Biochemist: The target is a CatB-related O-acetyltransferase from Actinomycetes, and the binder is a 124-residue nanobody. Target sequence: MIGDFVMIGMGVQIVGREDHALDEIGVPMLLSTWVGDRPEMGRDSVVIGCDVWIGGGATVLSGIEIGDGAVIGAGAVVTKDVDSFAIVGGSPARVIGHRFSNEDDRRKHLAIVKKLSASK
Starting binder sequence: QVQLVESGGGLVQAGDSLRLACAASGISISTYTMGWFRQAPGKEREYIARILNNGGTTYYADSVKGRYTISRDNAKNTAYLQMNSLKPEDTANYYCAAKLGMPLRLTAERVDYWGQGTQVTVSS

Folding the sequences together gives this model.
Amino acid sequence: MIGDFVMIGMGVQIVGREDHALDEIGVPMLLSTWVGDRPEMGRDSVVIGCDVWIGGGATVLSGIEIGDGAVIGAGAVVTKDVDSFAIVGGSPARVIGHRFSNEDDRRKHLAIVKKLSASK
Amino acid sequence: QVQLVESGGGLVQAGDSLRLACAASGISISTYTMGWFRQAPGKEREYIARILNNGGTTYYADSVKGRYTISRDNAKNTAYLQMNSLKPEDTANYYCAAKLGMPLRLTAERVDYWGQGTQVTVSS
Repeated sequence: MIGDFVMIGMGVQIVGREDHALDEIGVPMLLSTWVGDRPEMGRDSVVIGCDVWIGGGATVLSGIEIGDGAVIGAGAVVTKDVDSFAIVGGSPARVIGHRFSNEDDRRKHLAIVKKLSASK
Repeated sequence: QVQLVESGGGLVQAGDSLRLACAASGISISTYTMGWFRQAPGKEREYIARILNNGGTTYYADSVKGRYTISRDNAKNTAYLQMNSLKPEDTANYYCAAKLGMPLRLTAERVDYWGQGTQVTVSS
């Protein structure tokens, strides 16, 4: 699921998480339980909110959620959920800042973005 | 000051229904993901359901899917949890939760605001 007003840079990849089971004692990774043979969980999808910018060359693991207004720095490796309005960067990505200086501005901004999205 | 106040809990028998309400003040829930958690004695707090701020997309934990319905009324600034076909294992303290924005997986560590909880007890 991808919300409105999302920008995605060139070379962004969404990479599957846990292609093989990681916890089979005595079983080499090549021989471990493959993801297609395990019970399905939410680990194979990415959910992206509205007004998100994903910088070029970033890698996003499957099974995470990226909140409204988040910014993913170029080349970042995103391994965990990203809160709304968080700015993340690095490998693994860490929060390096937030859009807007306070929660009231974030609320006002999101209300306007949602109205624009609904007006279509 | 933000407040989430749950109501509608109580003692019921197995098979009964209950409707919980979560009235918010200090925020407008229109930009928030609203959710419900529960905590039985001696157990970890369990995520139950959430409803997004995008017109009402809903998600449910497997343990309650098909029996519970989350809803919201932004004009009343209130979220609801309709609980049907209640079982004794549904006995818990039920907590309302709010997190700004969407899509947000609700975990106890990422909730912005919690209610005080309302007790639901289901007897056999």
I number both sequentially along the chains shown, so these aren't standard antibody numbers. Where does the binder sit?

Structural biologist: On a patch made of loops and a helix. The target's loops supply Val47, Gly49 and an acidic group: Glu65, Asp68, Asp81 and Asp83. Its helical part supplies Arg106, Arg107, Leu110, Ala111 and Lys114. The binder reaches them with all three CDRs, mostly CDR3. Everything here, structures and binding effects alike, is computational prediction; no experimental measurements were used.

Biochemist: Take the starting design as the reference. In CDR1, Tyr32 hydrogen-bonds to target Arg107; in CDR2, Tyr59 only grazes target Met1. Pick the right word for the Tyr32Glu + Tyr59Ser variant's predicted binding: stronger or weaker?

Structural biologist: Stronger, by prediction, so both mutations enter the reference. Glu32 forms a salt bridge with Arg107 and packs against it, while Ser59 has no steady contact. Binder Asn53 also gains a hydrogen bond to Asp68. An acid facing an arginine is a likely reason, though the two mutations weren't separated.

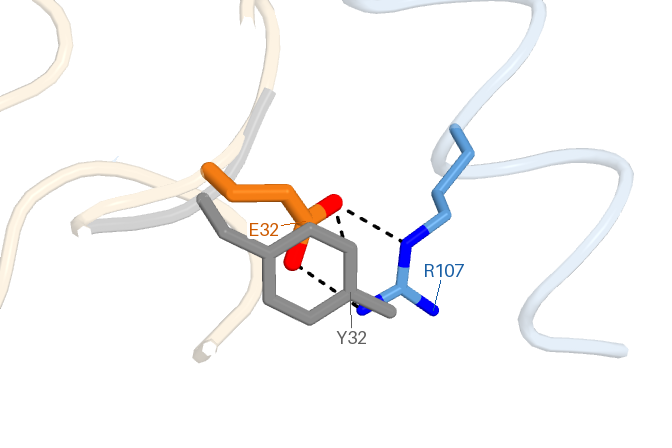
Close-up of Tyr32Glu, with the old side chain in gray, the new one in orange and target Arg107 in blue. In every panel, a dashed line is a polar contact in that particular model; some don't hold up in repeat predictions, and the text doesn't count them.

Biochemist: Next, Thr31Asp + Leu104Ala + Arg105Glu. Thr31 packs on target Leu110 and Ala111. Leu104 packs on Glu65, and its backbone hydrogen-bonds there. Arg105 bonds to the backbone of Gly63 and forms a salt bridge with Asp81. Does this leave the predicted affinity intact?

Structural biologist: No, affinity is predicted to drop, and by a lot. The model finds no dependable placement for this variant, so there are no new contacts to read. Arg105Glu would set an acid among target acids, which probably hurts, but the three changes can't be told apart. The reference stands.

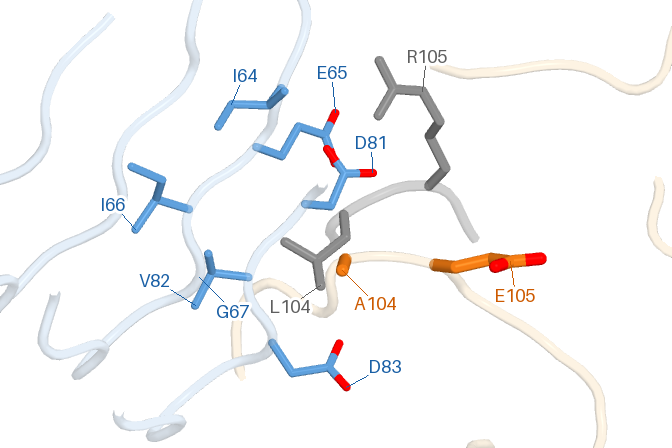
Close-up of Leu104Ala and Arg105Glu, with target Ile64, Glu65, Ile66, Gly67, Asp81, Val82 and Asp83.

Biochemist: Now a single mutation in CDR3, Met102Ser. Met102 packs on target Val47 and Gly49. How would it change the binder's predicted engagement with the target?

Structural biologist: It strengthens engagement greatly in the prediction, and Ser102 joins the reference. The Ser102 backbone now pairs with the Asp68 backbone and also hydrogen-bonds to Asp68. Arg50 regains a salt bridge with Glu65, and Pro103 packs on Val47, while Leu104 lets go of Glu65. Perhaps the smaller side chain lets the loop settle nearer Asp68.

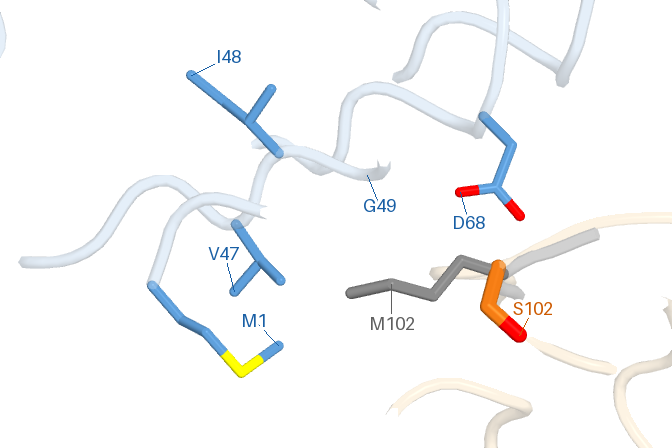
Close-up of Met102Ser, with target Met1, Val47, Ile48, Gly49 and Asp68.

Biochemist: Then Thr31Val + Leu104Val + Arg110Lys. Thr31 packs on Leu110 and Ala111, Leu104 now only skims Glu65, and Arg110 has a salt bridge with Asp83. Stronger or weaker binding, as modelled?

Structural biologist: Stronger, as modelled, and all three are carried forward. Yet the mutated positions keep essentially the same contacts: Val31 on Leu110 and Ala111, Val104 near Glu65, Lys110 paired with Asp83. The visible gain is elsewhere, a salt bridge from Arg105 to Glu65. Valine is greasier than threonine, which may suit Leu110 and Ala111, but no single change can claim the credit.

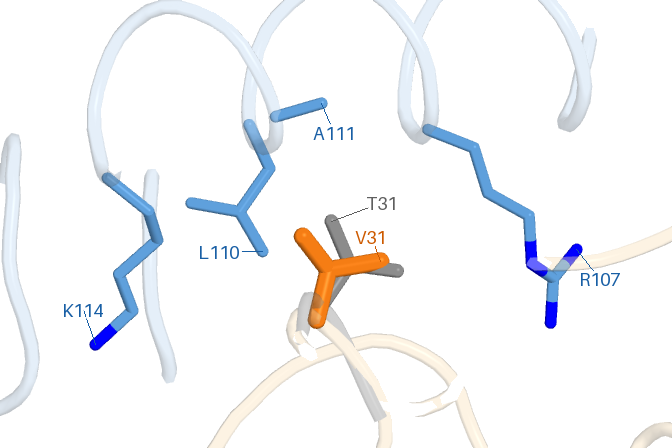
Close-up of Thr31Val, with target Arg107, Leu110, Ala111 and Lys114.

Biochemist: Consider Glu32Gln + Leu100Ser + Ser102Arg. Glu32 holds Arg107 by a salt bridge, Leu100 packs on Phe85, Arg106 and Arg107, and the Ser102 backbone bonds to Asp68. Is the predicted affinity left intact?

Structural biologist: No, it is predicted to fall sharply, and the reference is unchanged. No trustworthy pose emerges. Glutamine lacks the charge to pair with Arg107, and serine offers little greasy surface; either loss could contribute, but the blame can't be divided.

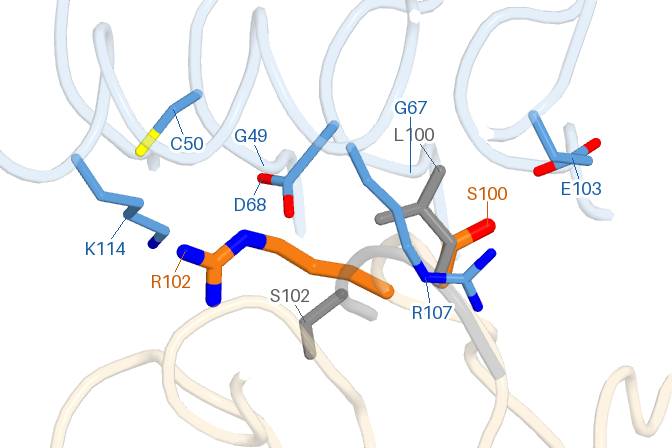
Close-up of Ser102Arg and Leu100Ser, the variant laid onto the earlier design's pose, with target Gly49, Cys50, Gly67, Asp68, Glu103, Arg107 and Lys114.

Biochemist: What about Asn54Arg + Gly101Ser? Asn54 is at the edge, near Met1 and Lys114; Gly101 lies close to Asp68, Ser84 and Leu110 with little real contact. How would the pair change predicted engagement?

Structural biologist: It weakens engagement severely, by prediction, so neither is kept. That's despite new contacts: Arg54 packs on Met1, Gly49 and Cys50 and bonds to the backbone of Ile2, while Ser101 bonds to Asp68. In exchange, Ser102 loses its backbone bonds to Asp68, and Asn53 loses Lys114. The new contacts may cost the loop its earlier fit.

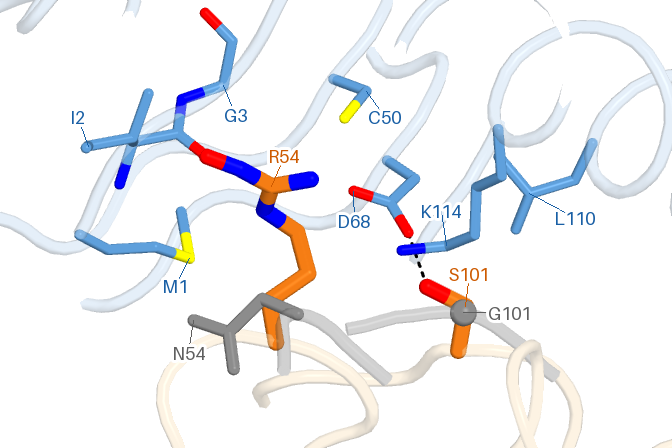
Close-up of Asn54Arg and Gly101Ser, with target Met1, Ile2, Gly3, Cys50, Asp68, Leu110 and Lys114.

Biochemist: Take position 101 alone, then: Gly101Glu, with the same glycine neighbors. Stronger or weaker expected binding?

Structural biologist: Much weaker is expected, and Gly101 stays. Glu101 brings a negative charge close to Asp68, and both Ser102 and Asn53 lose their bonds to that residue. Repulsion between like charges is the natural inference, and here only one mutation is involved.

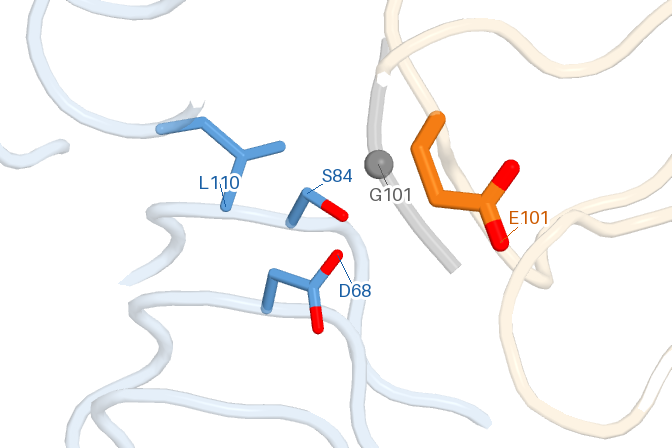
Close-up of Gly101Glu, with target Asp68, Ser84 and Leu110.

Biochemist: Arg50Trp + Pro103Val + Asp112Pro touches three places. Arg50 has a salt bridge with Glu65; Pro103 packs on Val47, Glu65 and Ile66; Asp112 pairs with Arg107, though it also sits near acidic Glu103. Does the computed affinity survive?

Structural biologist: No, the computed affinity drops steeply, and the reference holds. Trp50 and Pro112 make no steady contact. Val103 gains a backbone hydrogen bond to Glu65 but loses its packing, and Arg105 loses its salt bridge there. Two charged partners are gone at once, a plausible cause, though not a proven one.

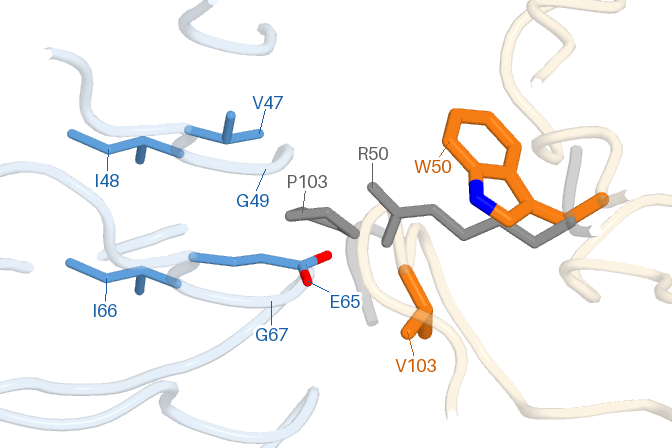
Close-up of Pro103Val and Arg50Trp, with target Val47, Ile48, Gly49, Glu65, Ile66 and Gly67.

Biochemist: Val31Asp + Ser102Phe + Arg105Glu: Val31 packs on Leu110 and Ala111, the Ser102 backbone bonds to Asp68, and Arg105 bridges Glu65 and Asp81. What happens to predicted engagement?

Structural biologist: It is predicted to weaken drastically, leaving the reference as it was. The model can't place the binder reliably. Asp31 would put charge against a greasy spot, and Glu105 would face acids; both look unfavorable, but their shares are unknown, as is that of Phe102.

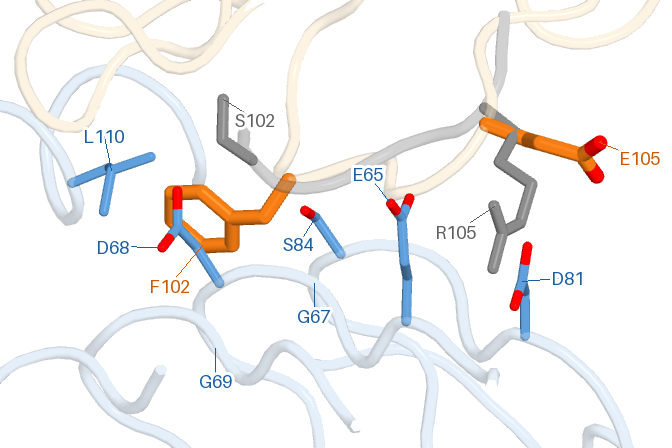
Close-up of Ser102Phe and Arg105Glu, the variant laid onto the earlier design's pose, with target Glu65, Gly67, Asp68, Gly69, Asp81, Ser84 and Leu110.

Biochemist: Ser102Asn + Arg105Lys looks gentler. Ser102 and Arg105 have the contacts just described, and Arg105 also bonds to the Gly63 backbone. Stronger or weaker, by prediction?

Structural biologist: Far weaker, by prediction; both are dropped. Lys105 keeps only the salt bridge with Asp81. Asn102 bonds to Asp68 through its side chain, but the backbone pairing goes, and Pro103 loses its packing. Keeping the positive charge at 105 evidently doesn't preserve arginine's other contacts in this pair.

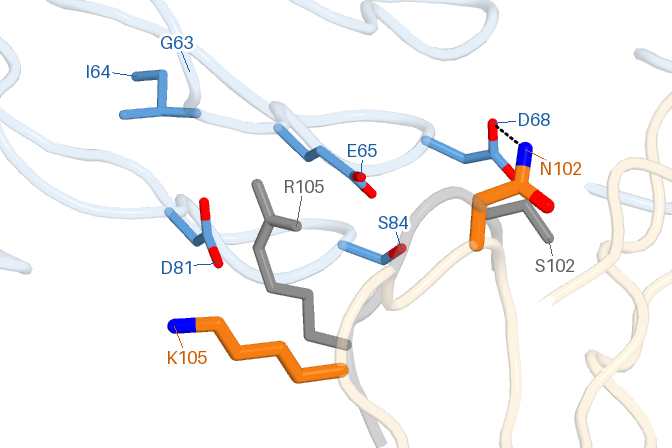
Close-up of Ser102Asn and Arg105Lys, with target Gly63, Ile64, Glu65, Asp68, Asp81 and Ser84.

Biochemist: Can tyrosines help? In Asn53Tyr + Leu100Tyr, Asn53 starts with hydrogen bonds to Asp68 and Lys114, and Leu100 packs on Phe85, Arg106 and Arg107. Is predicted affinity intact?

Structural biologist: No, a large drop is predicted, and the reference remains. Tyr100 actually touches more, adding Glu103 and Leu110. But Tyr53 merely packs on Lys114, and Pro103 loses Val47 and Glu65. The bulkier side chains may disturb their neighbors; the contacts don't settle which one matters.

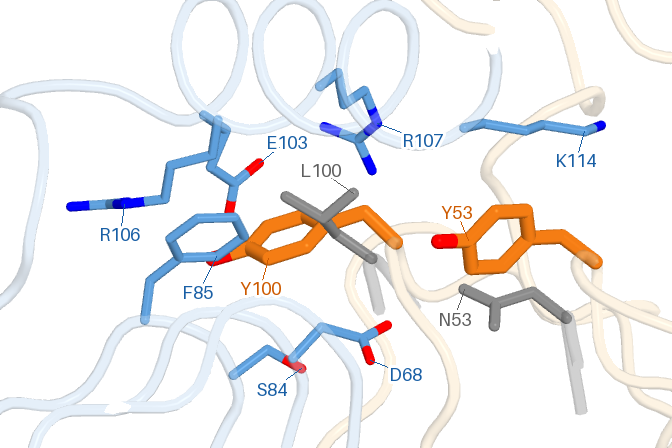
Close-up of Leu100Tyr and Asn53Tyr, with target Asp68, Ser84, Phe85, Glu103, Arg106, Arg107 and Lys114.

Biochemist: Glu32Asp + Arg105Ile + Tyr113Phe: Glu32 pairs with Arg107, Arg105 bridges Glu65 and Asp81, and Tyr113 lies loosely by Arg107. How would predicted engagement change?

Structural biologist: It weakens by a wide margin in the prediction, so none is adopted. There is no reliable pose. Isoleucine can't form arginine's salt bridges, a likely cost, but Asp32 and Phe113 changed too.

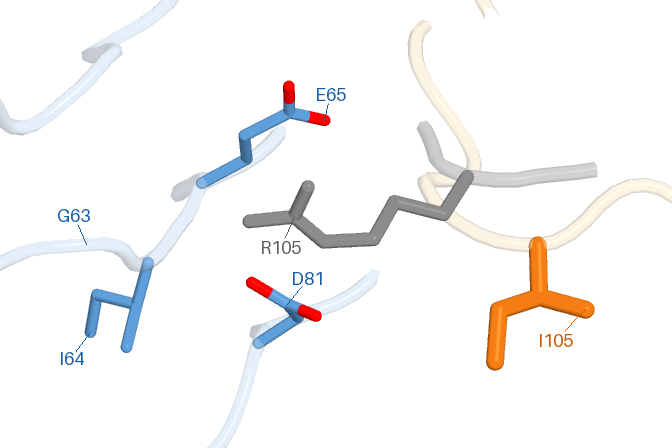
Close-up of Arg105Ile, with target Gly63, Ile64, Glu65 and Asp81.

Biochemist: Next, Gly101Ala + Pro103Ser + Lys110Thr. Gly101 is near Asp68, Ser84 and Leu110; Pro103 packs on Val47, Glu65 and Ile66; Lys110 pairs with Asp83. Stronger or weaker modelled binding?

Structural biologist: Much weaker in the model, again without a dependable pose, and the reference is kept. Threonine has no charge to offer Asp83, which may matter, but the three effects stay entangled.

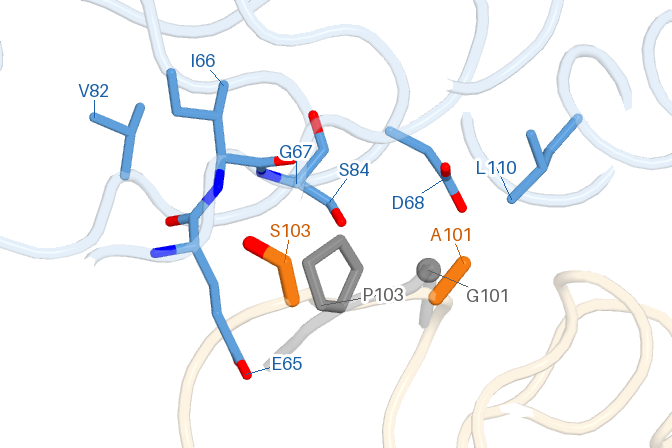
Close-up of Pro103Ser and Gly101Ala, with target Glu65, Ile66, Gly67, Asp68, Val82, Ser84 and Leu110.

Biochemist: Pro103Asp by itself, starting from that same proline packing. Does it leave predicted affinity intact?

Structural biologist: No, predicted affinity falls heavily, and Pro103 stays. Asp103 sits near Glu65 and Asp83, acid beside acid. The salt bridges from Arg50 to Glu65 and from Lys110 to Asp83 both disappear. Charge repulsion is the simplest inference, with no second mutation to confuse it.

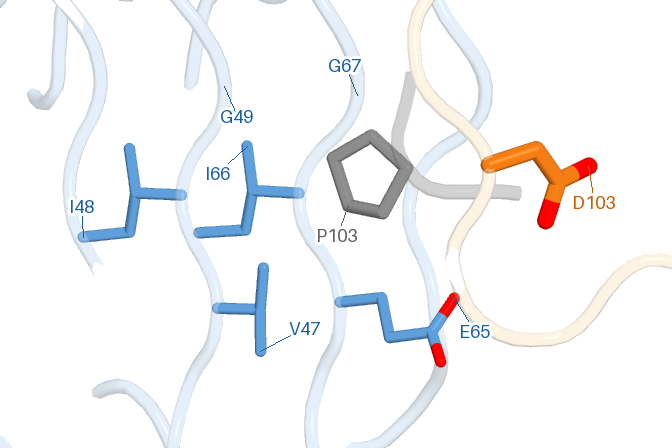
Close-up of Pro103Asp, with target Val47, Ile48, Gly49, Glu65, Ile66 and Gly67.

Biochemist: And Glu32Tyr + Leu100Arg + Pro103Asp? That restores the starting Tyr32, removes Leu100 from Phe85, Arg106 and Arg107, and swaps Pro103 as before. What of predicted engagement?

Structural biologist: It is predicted to be far weaker, with no credible pose, so the reference is untouched. Arg100 would bring positive charge toward Arg106 and Arg107, probably a poor match, and Pro103Asp is already predicted to be harmful alone.

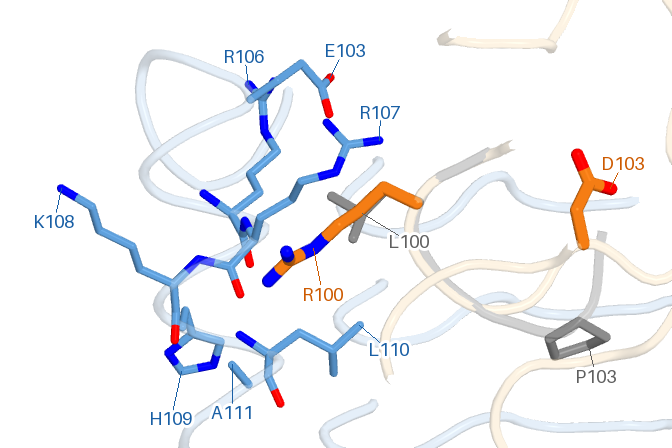
Close-up of Leu100Arg and Pro103Asp, the variant laid onto the earlier design's pose, with target Glu103, Arg106, Arg107, Lys108, His109, Leu110 and Ala111.

Biochemist: So which design finishes as the best?

Structural biologist: The one carrying Thr31Val, Tyr32Glu, Tyr59Ser, Met102Ser, Leu104Val and Arg110Lys, predicted to be far better than the start. Final binder sequence: QVQLVESGGGLVQAGDSLRLACAASGISISVETMGWFRQAPGKEREYIARILNNGGTTSYADSVKGRYTISRDNAKNTAYLQMNSLKPEDTANYYCAAKLGSPVRLTAEKVDYWGQGTQVTVSS

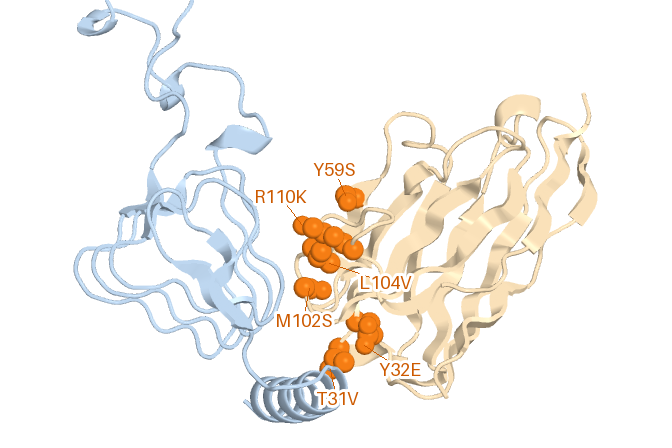
The whole final complex, target in pale blue and binder in pale orange, with the side chains that differ from the start as orange spheres.

Biochemist: What does this target want from a binder?

Structural biologist: The predictions favor matching its charges while keeping CDR3 closely fitted. Against the acidic loops, they favor arginine at 50 and 105 and a positive residue at 110, where lysine and arginine both reach Asp83. Against the helix, they favor glutamate at 32 for Arg107, a small greasy residue at 31 for Leu110 and Ala111, and leucine at 100. Asn53 serves Asp68 and Lys114.

Biochemist: And what should be avoided?

Structural biologist: Acids at 101 and 103, above all: each is predicted to be very harmful on its own. Serine at 102 clearly beats methionine in the predictions; arginine, phenylalanine and asparagine there appear only in failing combinations. The same doubt covers every replacement tried at 50, 53, 100 and 105, so keeping those residues is the cautious reading. Lastly, extra contacts aren't enough: the predictions disfavor variants that gain some while losing the Ser102 backbone pairing with Asp68.